The target is an alpha/beta hydrolase fold family protein from Mycobacterium.

Target sequence: MNTVNSKPRTVTFSGAGGITLVADEWNRGLAASADRPTVLMLHGGGQNRFSWKNTGQILADKGFHVVALDSRGHGDSDRAPDADYAVETLTSDVMHVLDAIGRPVIVIGASMGGLTGILVAHRPARKR

Starting minibinder: MIILSVIPLDPDNEVLALELIDKKGKITPIDTSKKIKSKKKLSKKLKKNIKEITKELIKEIKKQ

This is the structural model for those sequences.
Amino acid sequence: MNTVNSKPRTVTFSGAGGITLVADEWNRGLAASADRPTVLMLHGGGQNRFSWKNTGQILADKGFHVVALDSRGHGDSDRAPDADYAVETLTSDVMHVLDAIGRPVIVIGASMGGLTGILVAHRPARKR
Amino acid sequence: MIILSVIPLDPDNEVLALELIDKKGKITPIDTSKKIKSKKKLSKKLKKNIKEITKELIKEIKKQ
Repeated sequence: MNTVNSKPRTVTFSGAGGITLVADEWNRGLAASADRPTVLMLHGGGQNRFSWKNTGQILADKGFHVVALDSRGHGDSDRAPDADYAVETLTSDVMHVLDAIGRPVIVIGASMGGLTGILVAHRPARKR
Repeated sequence: MIILSVIPLDPDNEVLALELIDKKGKITPIDTSKKIKSKKKLSKKLKKNIKEITKELIKEIKKQ
């Protein structure tokens, strides 16, 4: 079987307020489907995307499209202007990322990332 | 503590699955919507994939 499981690629997304968010992406080009959604991984407070490096690689090796995101002010992502780390702003960042990578998505979050994932899951899609 | 949320293609603000995974690896399904009258359950393939992902999350939790 010809697998395309390679090392992740570092990619960027625009976040709320136009900041740059950095992520690692495995298996770019795999189409998400209702049965096999893209996996978006959100670290906890004080951590970064490397908290998910091993798990992300394992899931990618199992054939998932995986994205592990550095939240604003963490890892290689931009710092929050005016120290805006409100959970609503973190949620908006993730909504920007979802719009860029497409749905359906499984969001996996630890601690802070878990709360963000819950809030993202309960937000209605907006036409704009 | 790890939370897994499934966000569907449908923008109707519906959460298909929500699981809380504690530091002992115990899974607590969280039903956040009593309005979901599912005549259609999650597909077998999606359930299998969620279970596989959850298994890897539990392994990661236990390493810490």

All structures here are computed models, and every statement about binding is a prediction from them, not a measurement.

The first variant, E52H/E60M, had far weaker predicted binding. In the parent sequence, binder E52 formed a salt bridge with target K62, while E60 only grazed target T55. Histidine would largely give up that charge pairing, but the variant could not be placed reliably on the target, so the cause is uncertain.

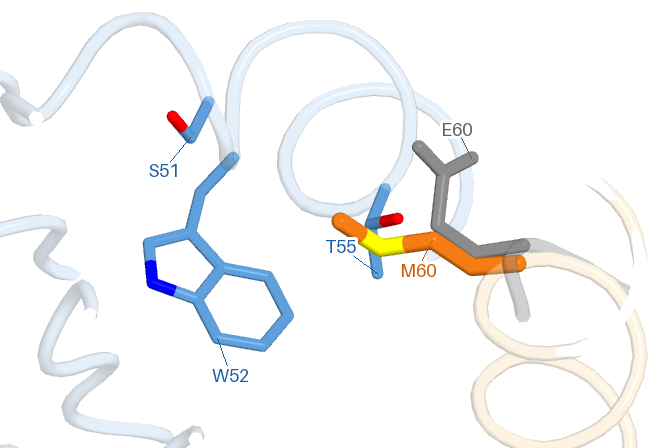
E60M near target S51, W52 and T55, with the old side chain gray, the new one orange and target residues blue. Only one of the repeated predictions is pictured each time, with dashes for its possible hydrogen bonds; the text goes by what most predictions agree on, which may be fewer bonds.

N13D/T32V left predicted binding about the same. Binder T32 had packed against and hydrogen-bonded to target H122; valine, which lacks the hydroxyl, made no consistent contact. Binder D13 just brushed target P124. The H122 contact therefore looked dispensable.

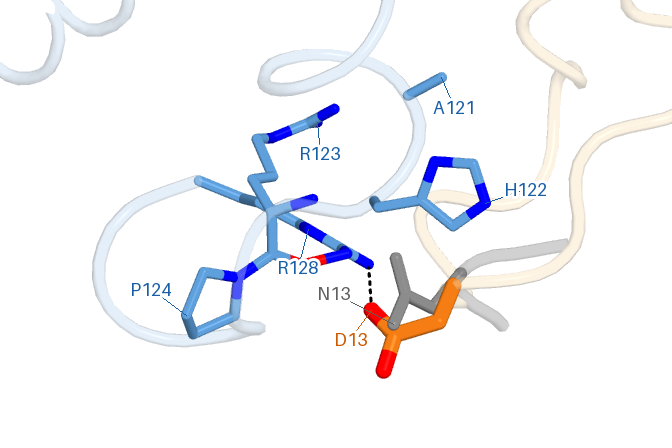
N13D with target A121, H122, R123 and P124.

N49D also made little predicted difference. On the binder's second helix, N49 had hydrogen-bonded to the backbone of target D35. Aspartate formed a salt bridge with target R36 instead and stayed against F64. Nearby, binder E52 switched its salt bridge from target K62 to R36, so gains and losses may have canceled.

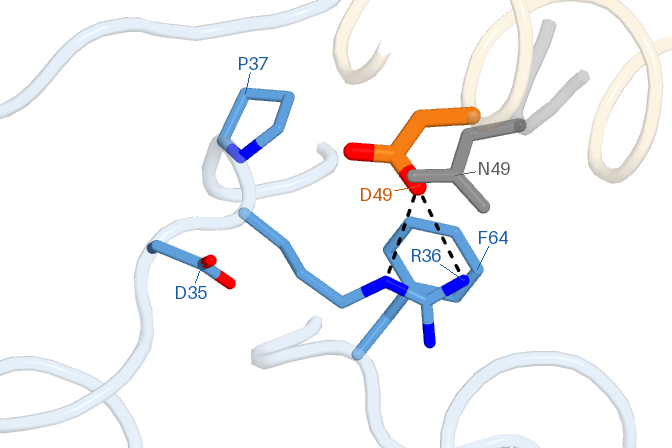
N49D among target D35, R36, P37 and F64.

L4I/N13G was expected to help, and it became the parent sequence. Binder residue 4, in the first strand, moved from target I106 and I108 to A110, while loop residue G13 lightly touched target R103 and R126. The strand had slid along its partner: the backbone of binder I3 now paired with target S111 instead of G109, and S5 with G109 instead of V107. S5 also gained a hydrogen bond to the backbone of target G114. Isoleucine suits strands and glycine frees up loops, so either substitution could have encouraged the new register.

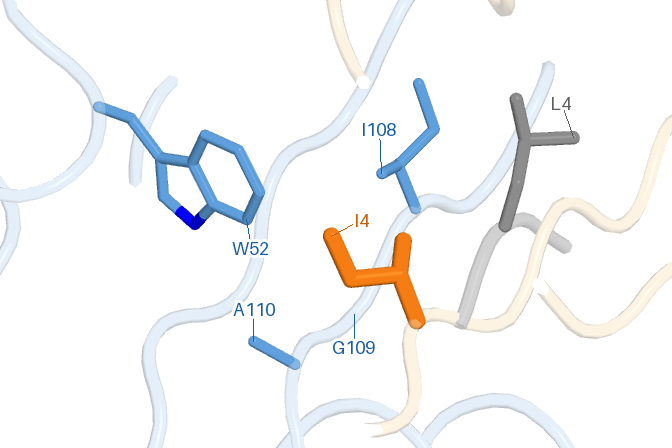
L4I with target W52, I108, G109 and A110, the old binder overlaid on the new pose.

With D12W, predicted binding was much weaker. The binder's loop aspartate had only skimmed target A125, R126 and R128. Tryptophan packed against target M95 and D99 and hydrogen-bonded to D99, but the binder shifted, losing its backbone bonds to target S111 and G109. The new patch apparently could not pay for the lost strand pairing.

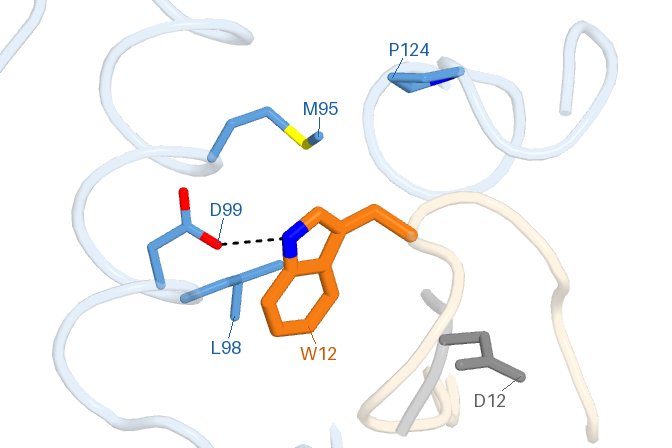
D12W with target M95, L98, D99 and P124, the old binder overlaid on the new pose.

E56W was expected to neither help nor hurt. In the second helix, binder E56 had lain against target I58, L59 and K62, forming a salt bridge with the lysine. Tryptophan kept only the packing on I58 and K62, where its broad ring may have made up for the missing charge.

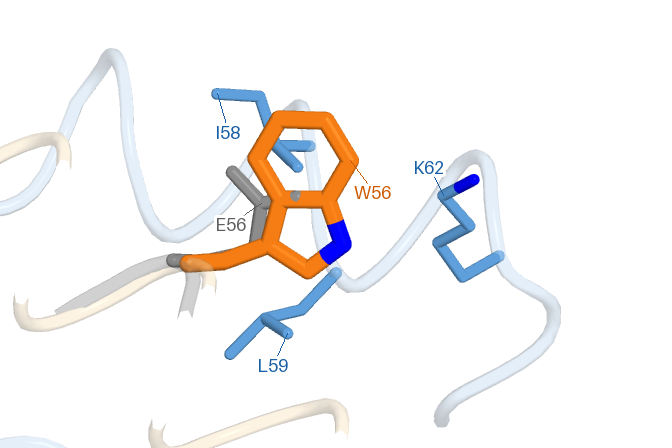
E56W beside target I58, L59 and K62.

Predicted binding was weaker for I7L/N49D. Binder I7 had rested on target G117, I118 and A121; leucine kept the backbone bond to target V107 but lost I118. Binder D49 again traded the bond to target D35 for a salt bridge with R36. Since N49D alone had been neutral, I7L is the likelier cause, although that comparison used an earlier parent sequence.

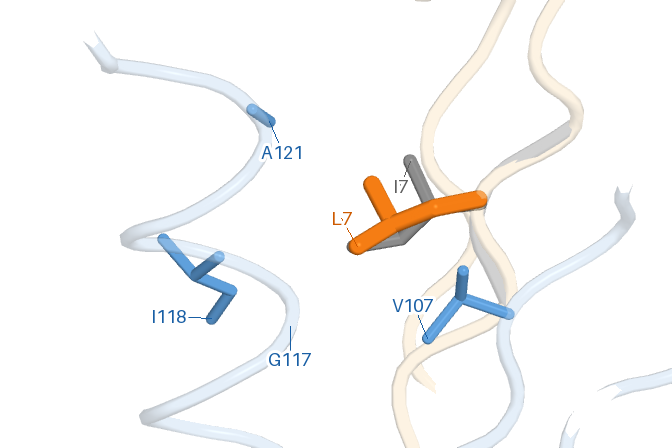
I7L with target V107, G117, I118 and A121.

T32F/N49F was expected to hurt badly. Binder T32 had been only loosely touching target H122, whereas N49 hydrogen-bonded to the backbone of target D35 and packed against F64. Phenylalanine cannot make that bond and needs more room, but with no dependable model of the complex, neither substitution can be singled out.

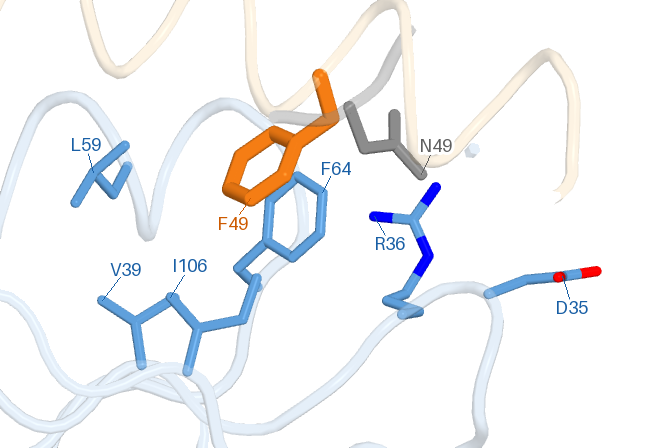
N49F near target D35, R36, F64 and I106.

D10E made predicted binding far weaker. The binder's aspartate had sat at the fringe of target R103 and P104, and glutamate found no lasting partner. The binder moved, breaking the I3 and S5 backbone bonds to target S111 and G109, and binder M1 paired with S111 as it had at the start. Perhaps the shorter side chain helps shape the loop that follows the strand.

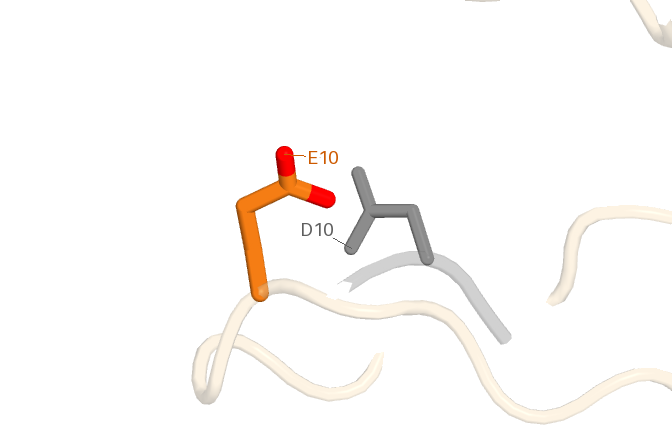
D10E, with the old binder overlaid on the new pose and no target residue close enough to draw.

Predicted binding was stronger with P11K, which was carried forward. Binder P11 had packed against target P104, whereas lysine made only glancing contact with R103 and P104. These contacts do not explain the gain, though removing proline's backbone constraint may have relaxed the loop.

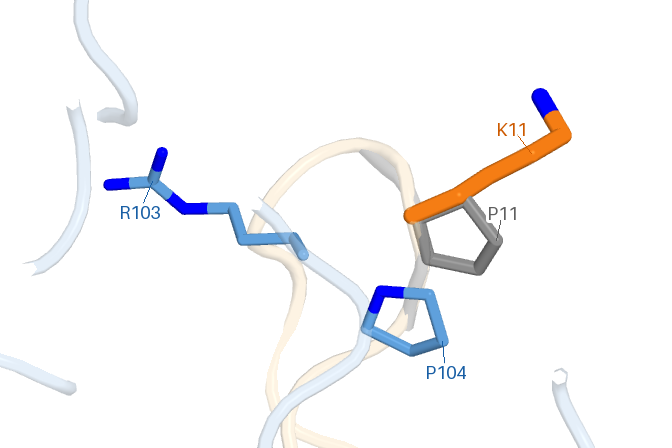
P11K next to target R103 and P104.

L9M/I36L brought no real change in predicted binding. Like leucine, binder M9 packed against and backbone-bonded to target V105, and it also reached V120 and A121 without evident benefit. Residue 36, in the binder's first helix, had no regular target contact in either form.

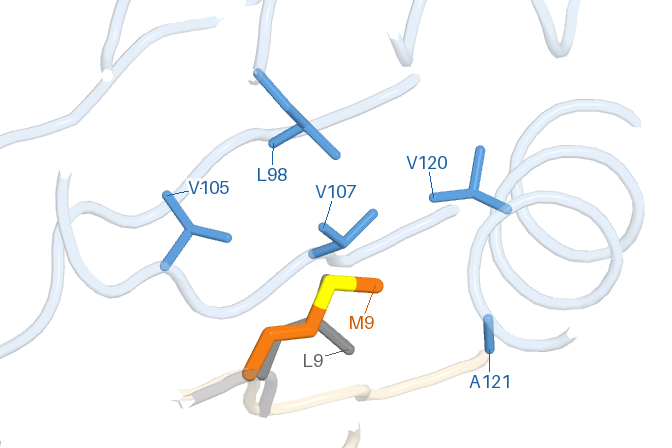
L9M with target V105, V107, V120 and A121.

P8A/L46I was expected to hurt. Binder residue 8 remained at the edge of target V105 and I106. In the second helix, binder L46 had packed against target D35 and P37, but isoleucine only brushed A34 and P37, and binder S43 lost its hydrogen bond to D35. Binder K45 and N49 gained other contacts with that target loop. A poorer fit at position 46 is plausible, but so is a cost from losing the proline.

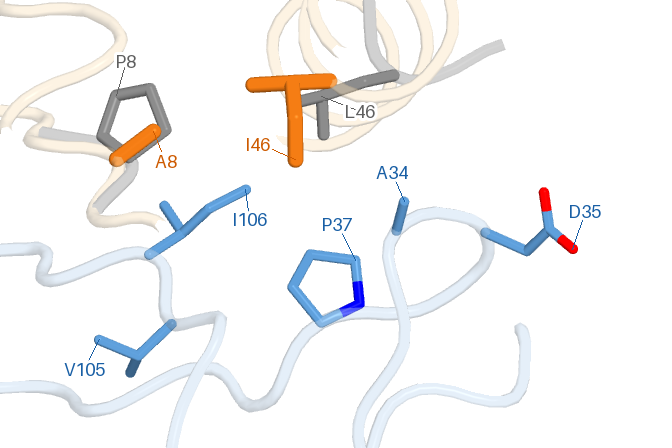
P8A and L46I with target A34, D35, P37, V105 and I106.

For D12P, predicted binding fell sharply. Binder D12 had only slight contact with target R103, and proline had none that persisted. As with D12W, the binder shifted and lost its pairing with target S111 and G109. Two such different replacements causing similar damage suggests that the aspartate supports the loop's shape.

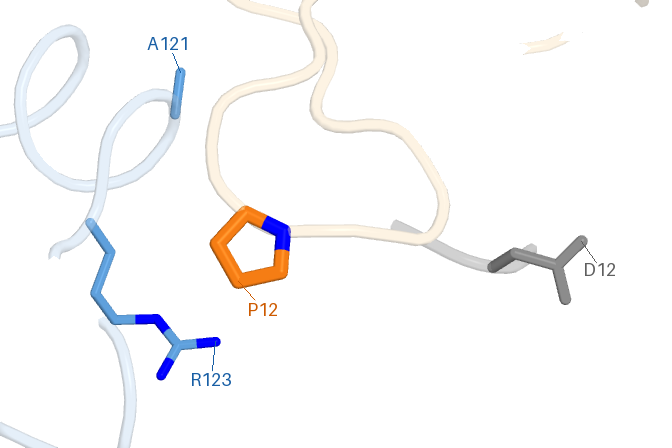
D12P with target A121 and R123, the old binder overlaid on the new pose.

E52K left predicted binding essentially unchanged. The charge reversal removed the binder's salt bridge with target K62 and put lysine near the similarly charged target R36. That bridge seems to have contributed little, so its loss alone probably does not account for the E52H/E60M result.

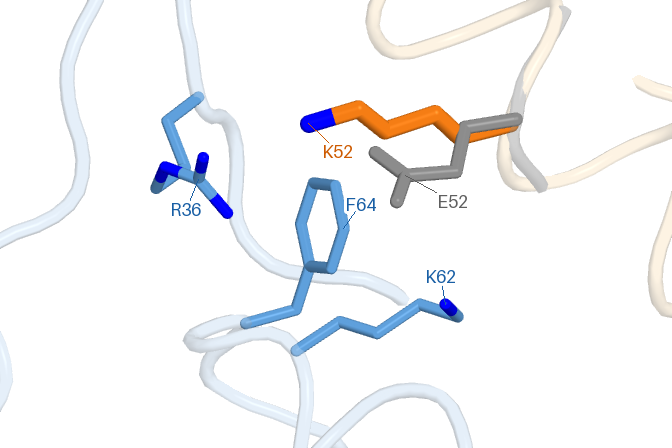
E52K with target R36, K62 and F64.

I3F was expected to help and was adopted into the parent sequence. Binder I3, just ahead of the first strand, had contributed a backbone hydrogen bond to target S111. Phenylalanine kept it and added packing against target S111 and G114. Glycine has no side chain, so it likely leaves a surface that a flat ring can cover.

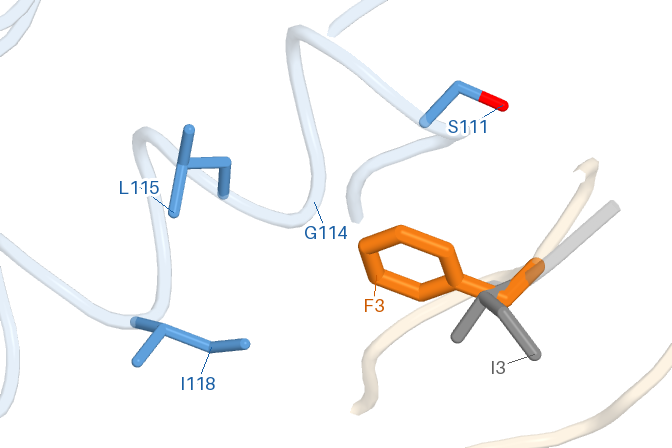
I3F with target S111, G114, L115 and I118.

I7L/S38F gave far weaker predicted binding. Binder L7 retained the backbone bond to target V107 and the packing on G117 and I118, but this time lost A121. Residue 38, in the first helix, had no sustained target contact before or after. Both I7L variants covered less of the target helix, hinting that isoleucine fits better, though F38 may also have disturbed the binder itself.

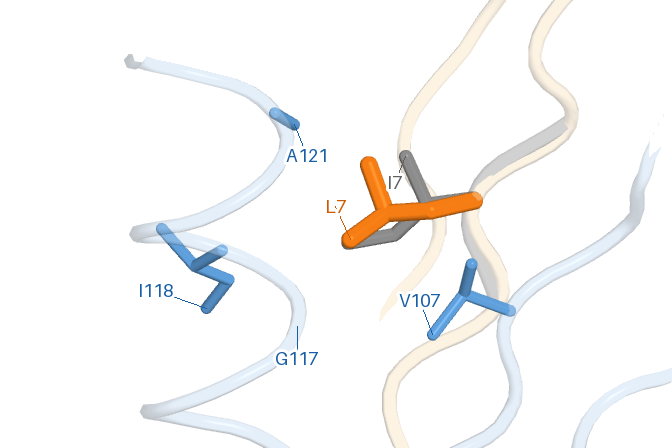
I7L against target V107, G117, I118 and A121.

The best design combined I3F, L4I, P11K and N13G. Its interface was modeled with confidence, and its predicted binding was far stronger than that of the starting minibinder.

Final sequence: MIFISVIPLDKDGEVLALELIDKKGKITPIDTSKKIKSKKKLSKKLKKNIKEITKELIKEIKKQ

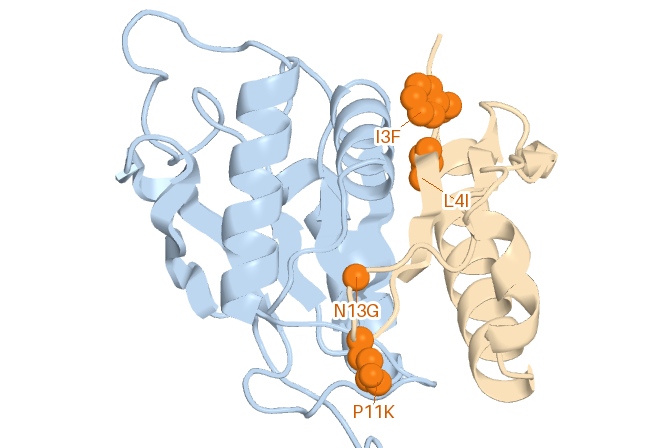
The final complex, with the target pale blue, the binder pale orange and the side chains changed from the start as orange spheres.

The predictions favor a binder that extends the target's sheet, with the backbones of binder residues 3, 5, 7 and 9 paired to target S111, G109, V107 and V105. Along this stretch, they favor an aromatic ring at binder position 3 over target G114, isoleucine at 4 against W52 and A110, serine at 5 bonding to the G114 backbone, and probably isoleucine at 7 against G117, I118 and A121. Position 9 accepts leucine or methionine. In the following loop, they favor aspartate at 10 and 12 and lysine over proline at 11, with glycine at 13 supported only alongside L4I.

The binder's second helix supplies the other main contact surface. The best model has binder L46 on target D35 and P37, I53 on L59 and F64, and L57 on W52 and I108, although the last two were never varied. Position 49 accepts a small polar residue, asparagine or aspartate, and the salt bridges from 52 and 56 each appear optional. The main thing to avoid is disturbing the strand pairing, which even a small change in a loop with little target contact was predicted to do.